The target was excisionase.

Target sequence: MNNIVLLVPNDWVSEKVLIAVTGLKPGTITRARKESWLLGREYLHISPDGNPKPSSECMYNRKAVDQWIEAQKKNQPGAKTA

Starting minibinder: HEPLRVKILRAAYAPEFGAYQMEIQAEGLDPKVVQVKKKDISKAIQEKIENPSDNAEAIIRPLKDGSFLVLRFVN

Here is the predicted structure of the unmutated complex.
Amino acid sequence: MNNIVLLVPNDWVSEKVLIAVTGLKPGTITRARKESWLLGREYLHISPDGNPKPSSECMYNRKAVDQWIEAQKKNQPGAKTA
Amino acid sequence: HEPLRVKILRAAYAPEFGAYQMEIQAEGLDPKVVQVKKKDISKAIQEKIENPSDNAEAIIRPLKDGSFLVLRFVN
């Protein structure tokens, strides 16, 4: 008998899927692209002709975004290094 | 704010923001990503960010808006 059926999302996902799987808000994603993420690491612009422009929609690496969220554990407000 | 010396681990130009996104590491600290606006640096500095030497290090300074200047490369 099969134990479970695993749904494994693609590594690169749309903004809607990123929001659904991470709970990040659109405004947070926009600020993260500007201030915290690298083009080519957490996100890419994508275009049907293969030549994206700065205005082209983004795709996101869900694993890299998860790592970015996890890295914030050590920086929680009120948390102190003893 | 005082200038600081950092290793440049990687960089990418983000046309959407007109800025280089630079992953930097100061001695003894975790790496982090900072922005360097293209308009705030010389073309010579832009070329070095785009074609970094191995183990590139730079002197940078924070600006009031949270972005950084790259003052010069050490190597």

Every structure here was predicted, and every verdict on binding was computed from those structures rather than measured.

## Trial 1: F17D+E23L+N51T

The binder's loop residue F17 lay against target R33 and K34, its strand residue E23 formed a salt bridge with target R41, and N51 had no lasting contact. After F17D+E23L+N51T, the binder was predicted to hold on far more loosely than the starting design. No reliable bound arrangement emerged. Losing both an aromatic surface and a charge pair probably hurt, though their effects could not be separated.

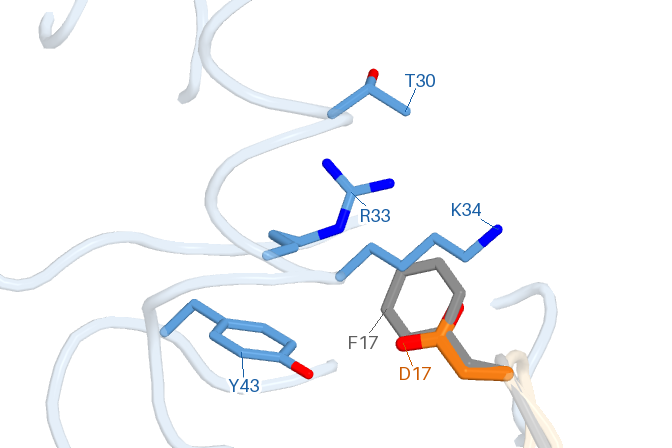
F17D laid onto the earlier design's pose, with the old side chain gray, the new one orange, and target T30, R33, K34 and Y43 blue. Throughout, dashed lines are the polar contacts of just the one model drawn; the text counts only contacts that most of the models share.

## Trial 2: R10E+A11S

On the binder's first strand, R10 touched target L38 but sat near the likewise positive target R41, while A11 made no steady contact. In the computational screen, R10E+A11S was predicted to strengthen binding. E10 kept the L38 contact and formed a salt bridge with R41, and S11 only grazed L38. Turning repulsion into attraction was the likely benefit, although neither mutation was tested alone. This became the working design.

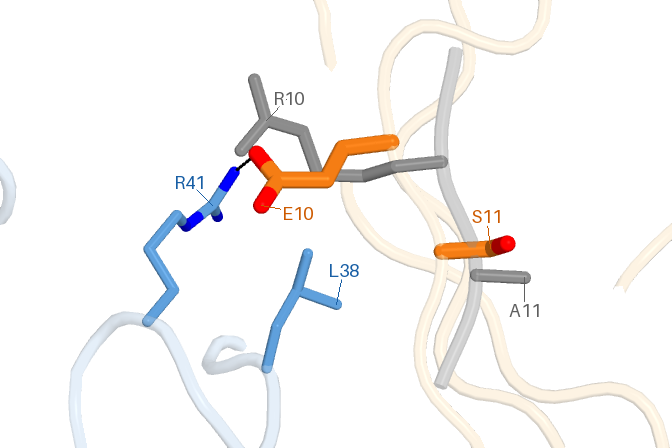
R10E+A11S beside target L38 and R41.

## Trial 3: E10A+F17G

This pair trimmed binder E10, the new partner of target R41, and F17, which rested on target R33 and K34. Against the working design, the variant's predicted binding was judged far worse. Its position on the target became uncertain, plausibly because alanine cannot form a salt bridge and glycine offers nothing in place of a ring.

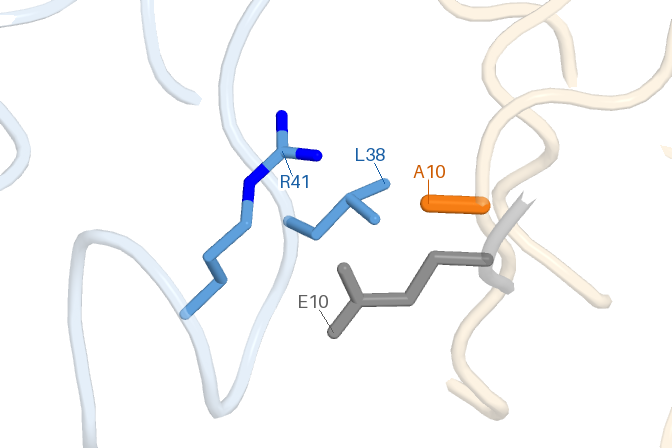
E10A beside target L38 and R41.

## Trial 4: E16S+Q21D+E23Y

Binder E16 paired with target R33 and touched H45, while binder E23 paired with target R41. Binder Q21 hydrogen-bonded to target Y43 and the backbone of R33, W37 and L39. After E16S+Q21D+E23Y, the modelled grip was far looser than the working design's, with no dependable placement. Both salt-bridging glutamates were gone, and aspartate, shorter than glutamine and lacking its hydrogen-bond donor, probably could not sustain Q21's network.

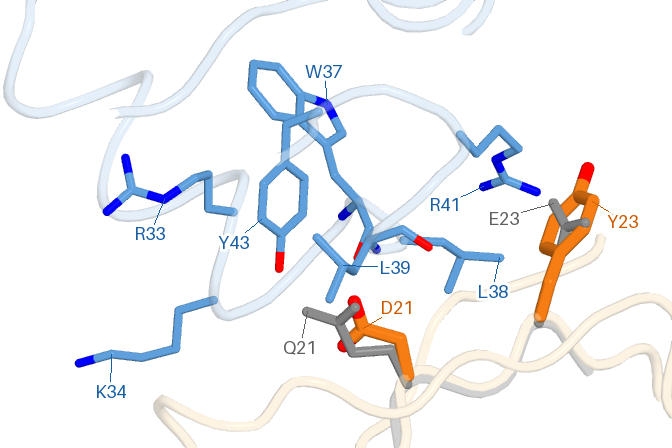
Q21D+E23Y laid onto the earlier pose, with target R33, K34, W37, L38, L39, R41 and Y43.

## Trial 5: A12L+E16V+E23K

The binder's small A12 sat against target L39, and its E16 and E23 paired with target R33 and R41. A12L+E16V+E23K was predicted to weaken binding sharply, and the complex could not be modelled with confidence. Valine removed a negative charge, lysine would have put a positive one near R41, and leucine may have crowded a spot suited to alanine.

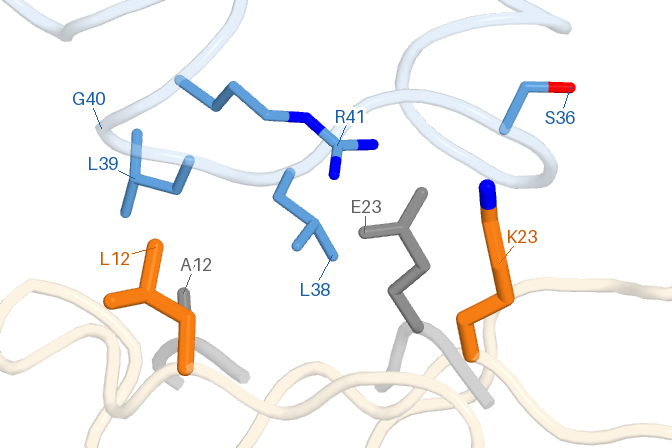
A12L+E23K with target S36, L38, L39, G40 and R41.

## Trial 6: Y13M+F17D+Q21R

Binder Y13 only brushed target L39, whereas F17 covered target R33 and K34 and Q21 bonded to the target's backbone. Set against the working design, Y13M+F17D+Q21R was computed to bind far worse. No convincing fit was found. Arginine was probably too long for Q21's site and unwelcome near the positive R33, while aspartate lacked phenylalanine's broad nonpolar face.

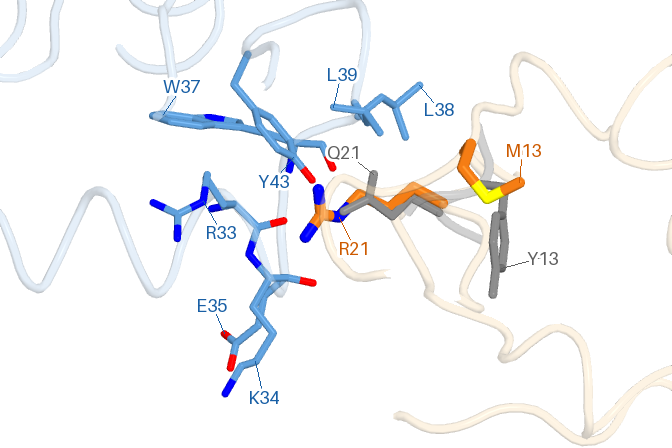
Q21R+Y13M laid onto the earlier pose, with target R33, K34, E35, W37, L38, L39 and Y43.

## Trial 7: P15W+E16L

In the loop after the binder's first strand, P15 met target P54, and E16 met target R33 and H45. After P15W+E16L, the binder was expected to hold on far more loosely than the working design. It had no trustworthy bound position. Leucine could not replace the salt bridge to R33, and removing proline may also have loosened the loop.

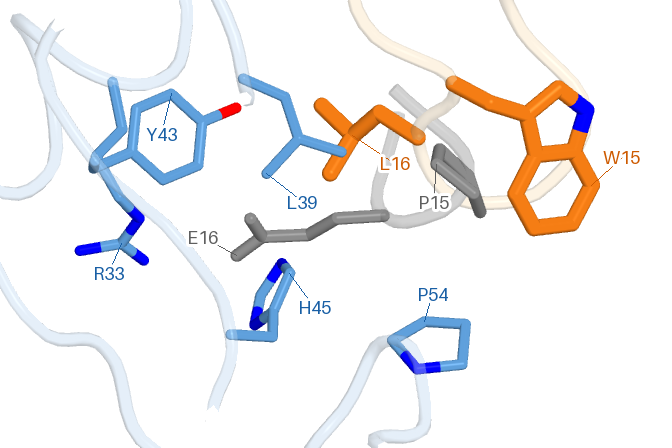
P15W+E16L laid onto the earlier pose, with target R33, L39, Y43, H45 and P54.

## Trial 8: E10W+P15W

Tryptophan replaced both binder E10, which contacted target L38 and R41, and P15, which touched target P54. The screen predicted much weaker binding.

The binder still docked, with W10 against target L38, G40 and R41, and W15 against target H45, K53 and P54. Binder Q35 also gained a hydrogen bond to the backbone of target E35. The added contacts apparently could not make up for the lost salt bridge, the lost proline, or both.

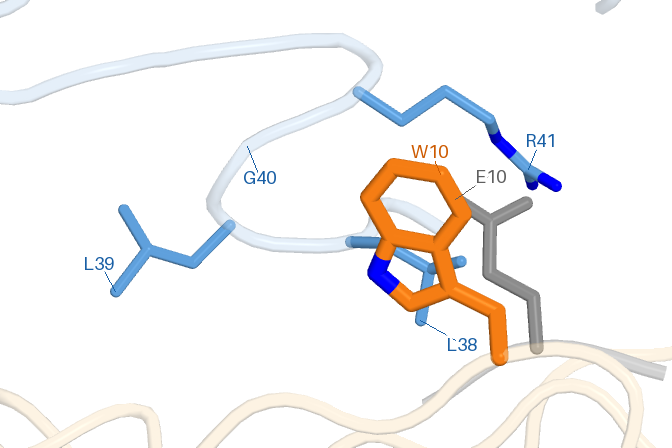
E10W with target L38, L39, G40 and R41.

## Trial 9: A19V+P52I+N55D

Binder A19, on the second strand, and the loop residues P52 and N55 had no steady contact with the target. The variant's predicted binding was judged better than the working design's. The new side chains made no lasting contact either, but binder Q35 now touched target E35 and hydrogen-bonded to its backbone. That bond had also appeared in trial 8, so contacts alone did not explain the gain. All three mutations were carried forward.

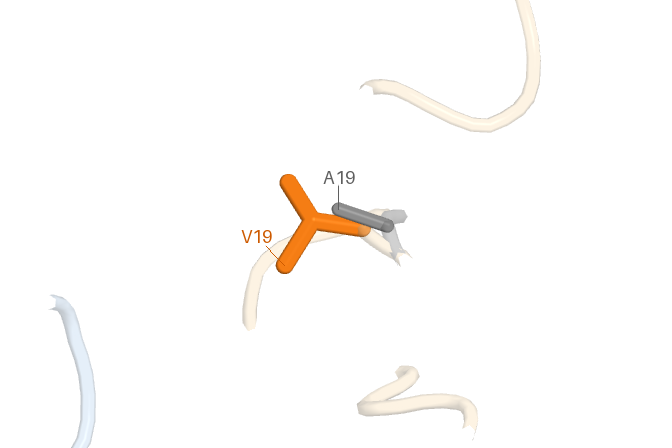
A19V, with no target residue close enough to be drawn.

## Trial 10: E10Y+Q35R

Binder E10 paired with target R41, and binder Q35, on the third strand, bonded to the backbone of target K34 and E35. After E10Y+Q35R, the predicted hold was far looser than the working design's. Y10 lay against target L38 and R41 and bonded to the backbone of L39, while R35 scarcely reached K34 and E35. An aromatic ring again seemed a poor trade for the negative charge, though the arginine may have contributed.

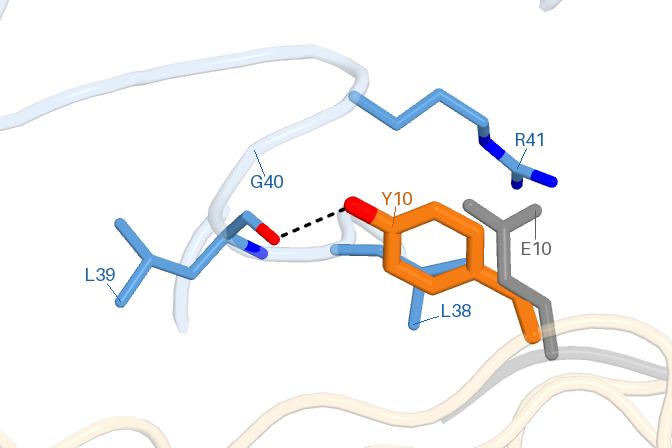
E10Y with target L38, L39, G40 and R41.

## Trial 11: K32V+Q35H+A58V

Of these binder strand residues, only Q35 steadily engaged the target, at K34 and E35. K32V+Q35H+A58V was predicted to weaken binding greatly, leaving no reliable docking. The contacts offered no clear explanation. The valines might have acted indirectly, by altering how the binder's third and fourth strands sat.

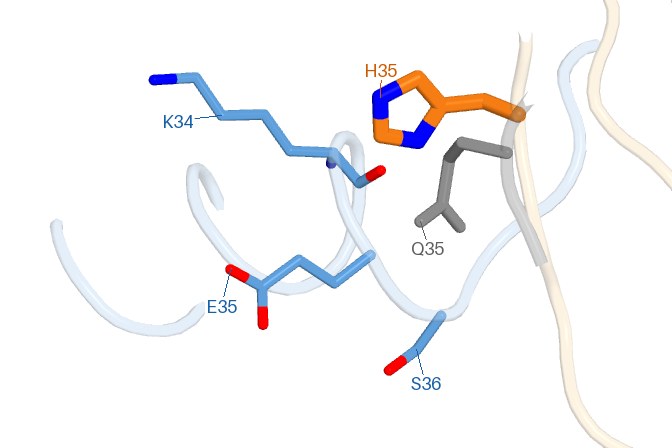
Q35H laid onto the earlier pose, with target K34, E35 and S36.

## Trial 12: Q35H+K38R+P62K

Histidine again replaced binder Q35, the partner of target K34 and E35, this time alongside mutations at K38 and P62, which lacked steady target contacts. The variant's computed binding was judged better than the working design's, and all three mutations were kept.

H35 touched target E35 without glutamine's hydrogen bonds, and R38 and K62 stayed out of steady contact. Elsewhere, binder F17 reached target T30 and binder V19 met target K34, suggesting a subtly changed fit. Q35's hydrogen bonds therefore looked dispensable, and the result in trial 11 probably depended on the accompanying valines.

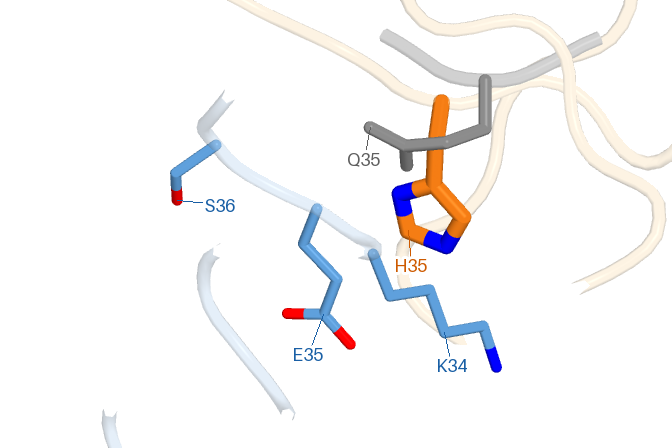
Q35H with target K34, E35 and S36.

## Trial 13: Y13I+E16Y+H35I

Binder Y13 grazed target L39, E16 engaged target R33 and H45, and H35 leaned on target E35. After Y13I+E16Y+H35I, the binder was predicted to grip far more loosely than the working design, and its placement was unresolved. A bulky, neutral tyrosine could not supply the charge opposite R33, a plausible cause, although either isoleucine could have added to the loss.

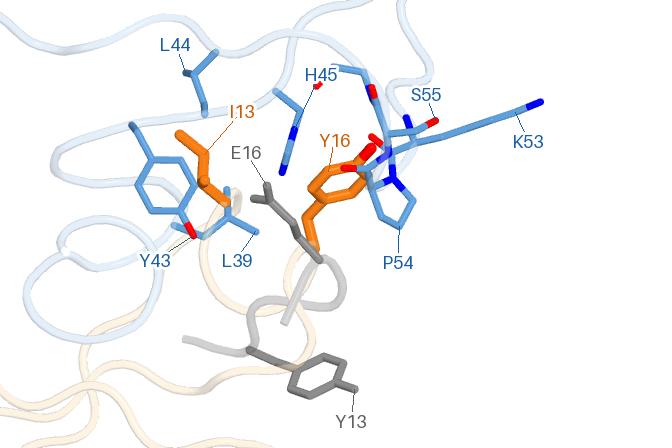
Y13I+E16Y laid onto the earlier pose, with target L39, Y43, L44, H45, K53, P54, S55 and S56.

## Trial 14: S11Y+A12G+E23T

Binder S11 lightly touched target L38, A12 nestled against target L38 and L39, and E23 paired with target R41. In the screen, S11Y+A12G+E23T was predicted to weaken binding severely. No credible complex emerged. Glycine removed the methyl group facing the leucines and may have destabilized the strand, while threonine gave up the salt bridge.

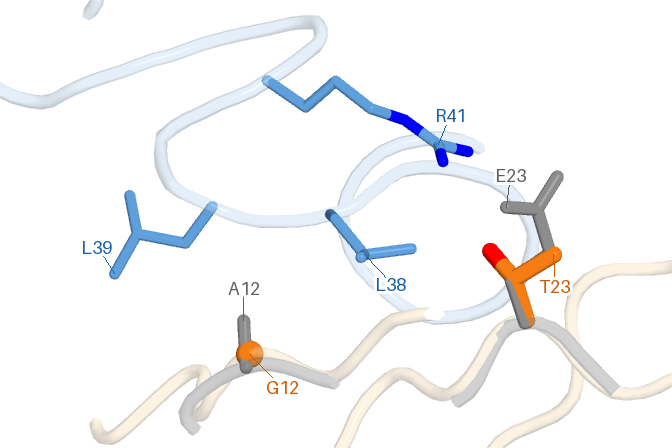
A12G+E23T laid onto the earlier pose, with target L38, L39 and R41.

## Trial 15: E10V+F17N+Q21H

Binder E10 paired with target R41, F17 spanned target T30, R33 and K34, and Q21 bonded to the target's backbone and Y43. Compared with the working design, the variant's modelled binding was far worse, with no secure position on the target. A charge and a nonpolar ring were lost together, and histidine probably could not reproduce the geometry of glutamine's flexible side chain.

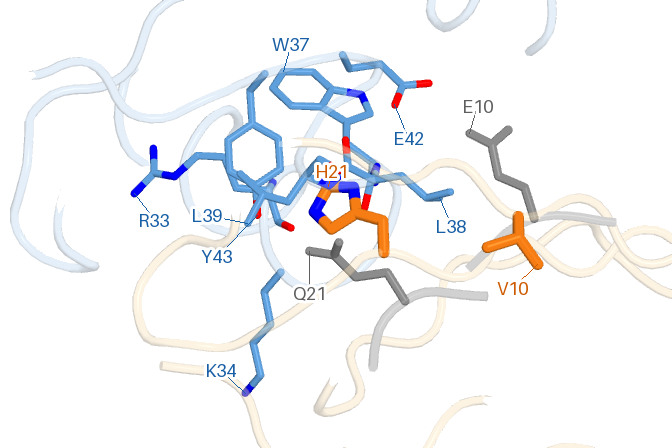
E10V+Q21H laid onto the earlier pose, with target R33, K34, W37, L38, L39, E42 and Y43.

## Trial 16: P15I+V19I+D30I

Binder P15 touched target P54, V19 touched target K34, and the loop residue D30 formed a salt bridge with target K74. With isoleucine at all three, the expected hold was far looser than the working design's. The bound arrangement was uncertain. Losing the charge opposite K74, reshaping the proline's loop or crowding K34 could each have been responsible.

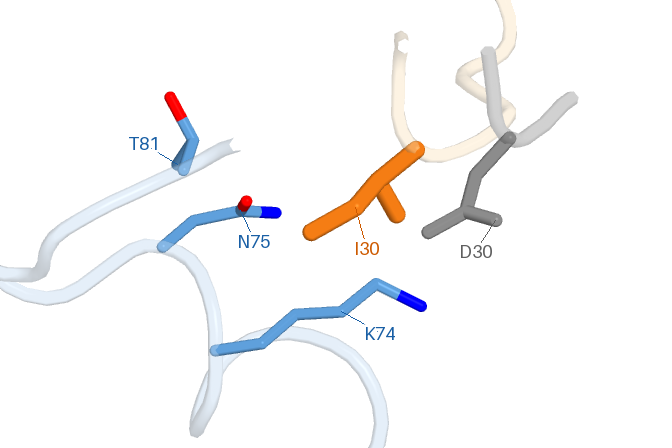
D30I laid onto the earlier pose, with target K74, N75 and T81.

## Trial 17: E10F+F17D+D30G

Binder E10 and D30 paired with target R41 and K74, while F17 lay across the target helix bearing T30, R33 and K34. E10F+F17D+D30G was predicted to weaken binding drastically, and the binder could not be placed reliably. Both salt bridges were forfeited. Aspartate at 17 offered no rescue despite the positive residues nearby, perhaps because that position relied on their hydrocarbon stems more than their charged tips.

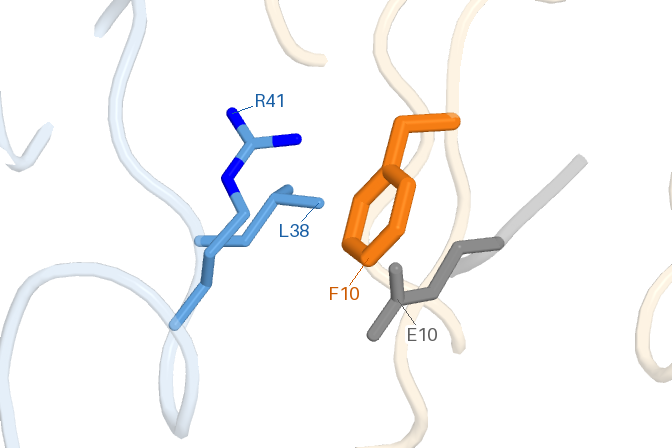
E10F beside target L38 and R41.

## Trial 18: Y13R+E16V

Binder Y13 skimmed target L39, and E16 paired with target R33 while resting on H45. The Y13R+E16V variant was predicted to bind far worse than the working design, with no well-defined docking. Like every other replacement of E16, valine removed R33's acidic partner, the likeliest cause. An added arginine may also have been unfavorable near this positive surface.

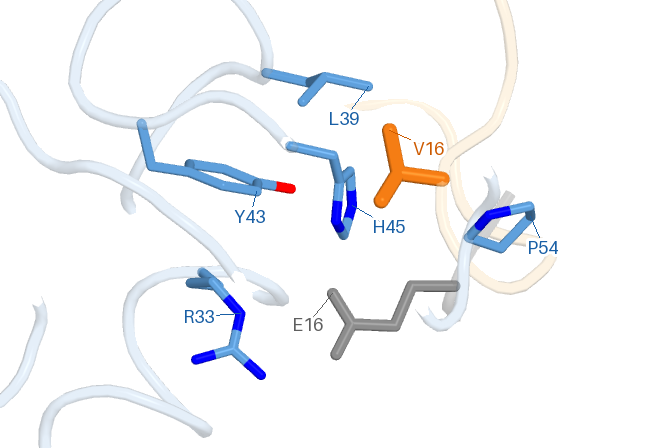
E16V laid onto the earlier pose, with target R33, L39, Y43, H45 and P54.

## What the predictions favored

The best design came from trial 12 and combined R10E+A11S, A19V+P52I+N55D and Q35H+K38R+P62K. It was predicted to bind far better than the start, with a confidently modelled interface.

Final sequence: HEPLRVKILESAYAPEFGVYQMEIQAEGLDPKVVHVKRKDISKAIQEKIENISDDAEAIIRKLKDGSFLVLRFVN

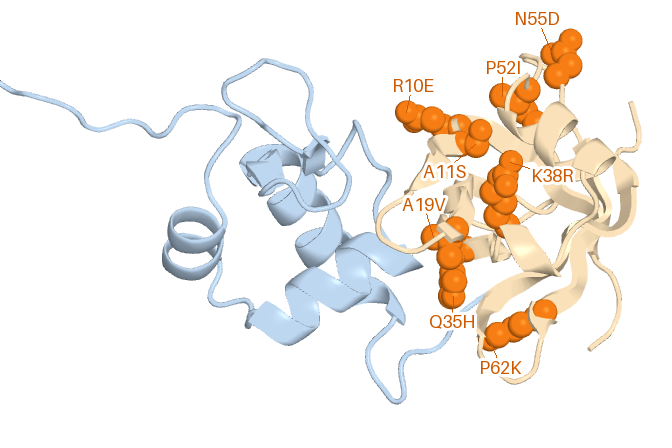
The whole final complex, with the target pale blue, the binder pale orange, and side chains that differ from the start as orange spheres.

The predictions favored acidic binder residues facing the target's positive ones: E10 and E23 for R41, E16 for R33, and D30 for K74. They also favored glutamine at binder position 21, hydrogen-bonding to target Y43 and the backbone of R33, W37 and L39.

Nonpolar contacts completed the interface. Binder F17 laid its ring across target T30, R33 and K34, and the small A12 fitted against target L38 and L39. Binder P15 met target P54, V19 met target K34, and the never-mutated V33 met target S36 and L38. Binder position 35 accepted glutamine or, in a suitable background, histidine against target E35.

Because mutations always came in groups, these preferences remained inferences. Taken together, the predictions argued against putting positive charge near target R41, trading salt bridges for nonpolar or aromatic bulk, removing the ring at binder position 17, or replacing the glutamine at 21.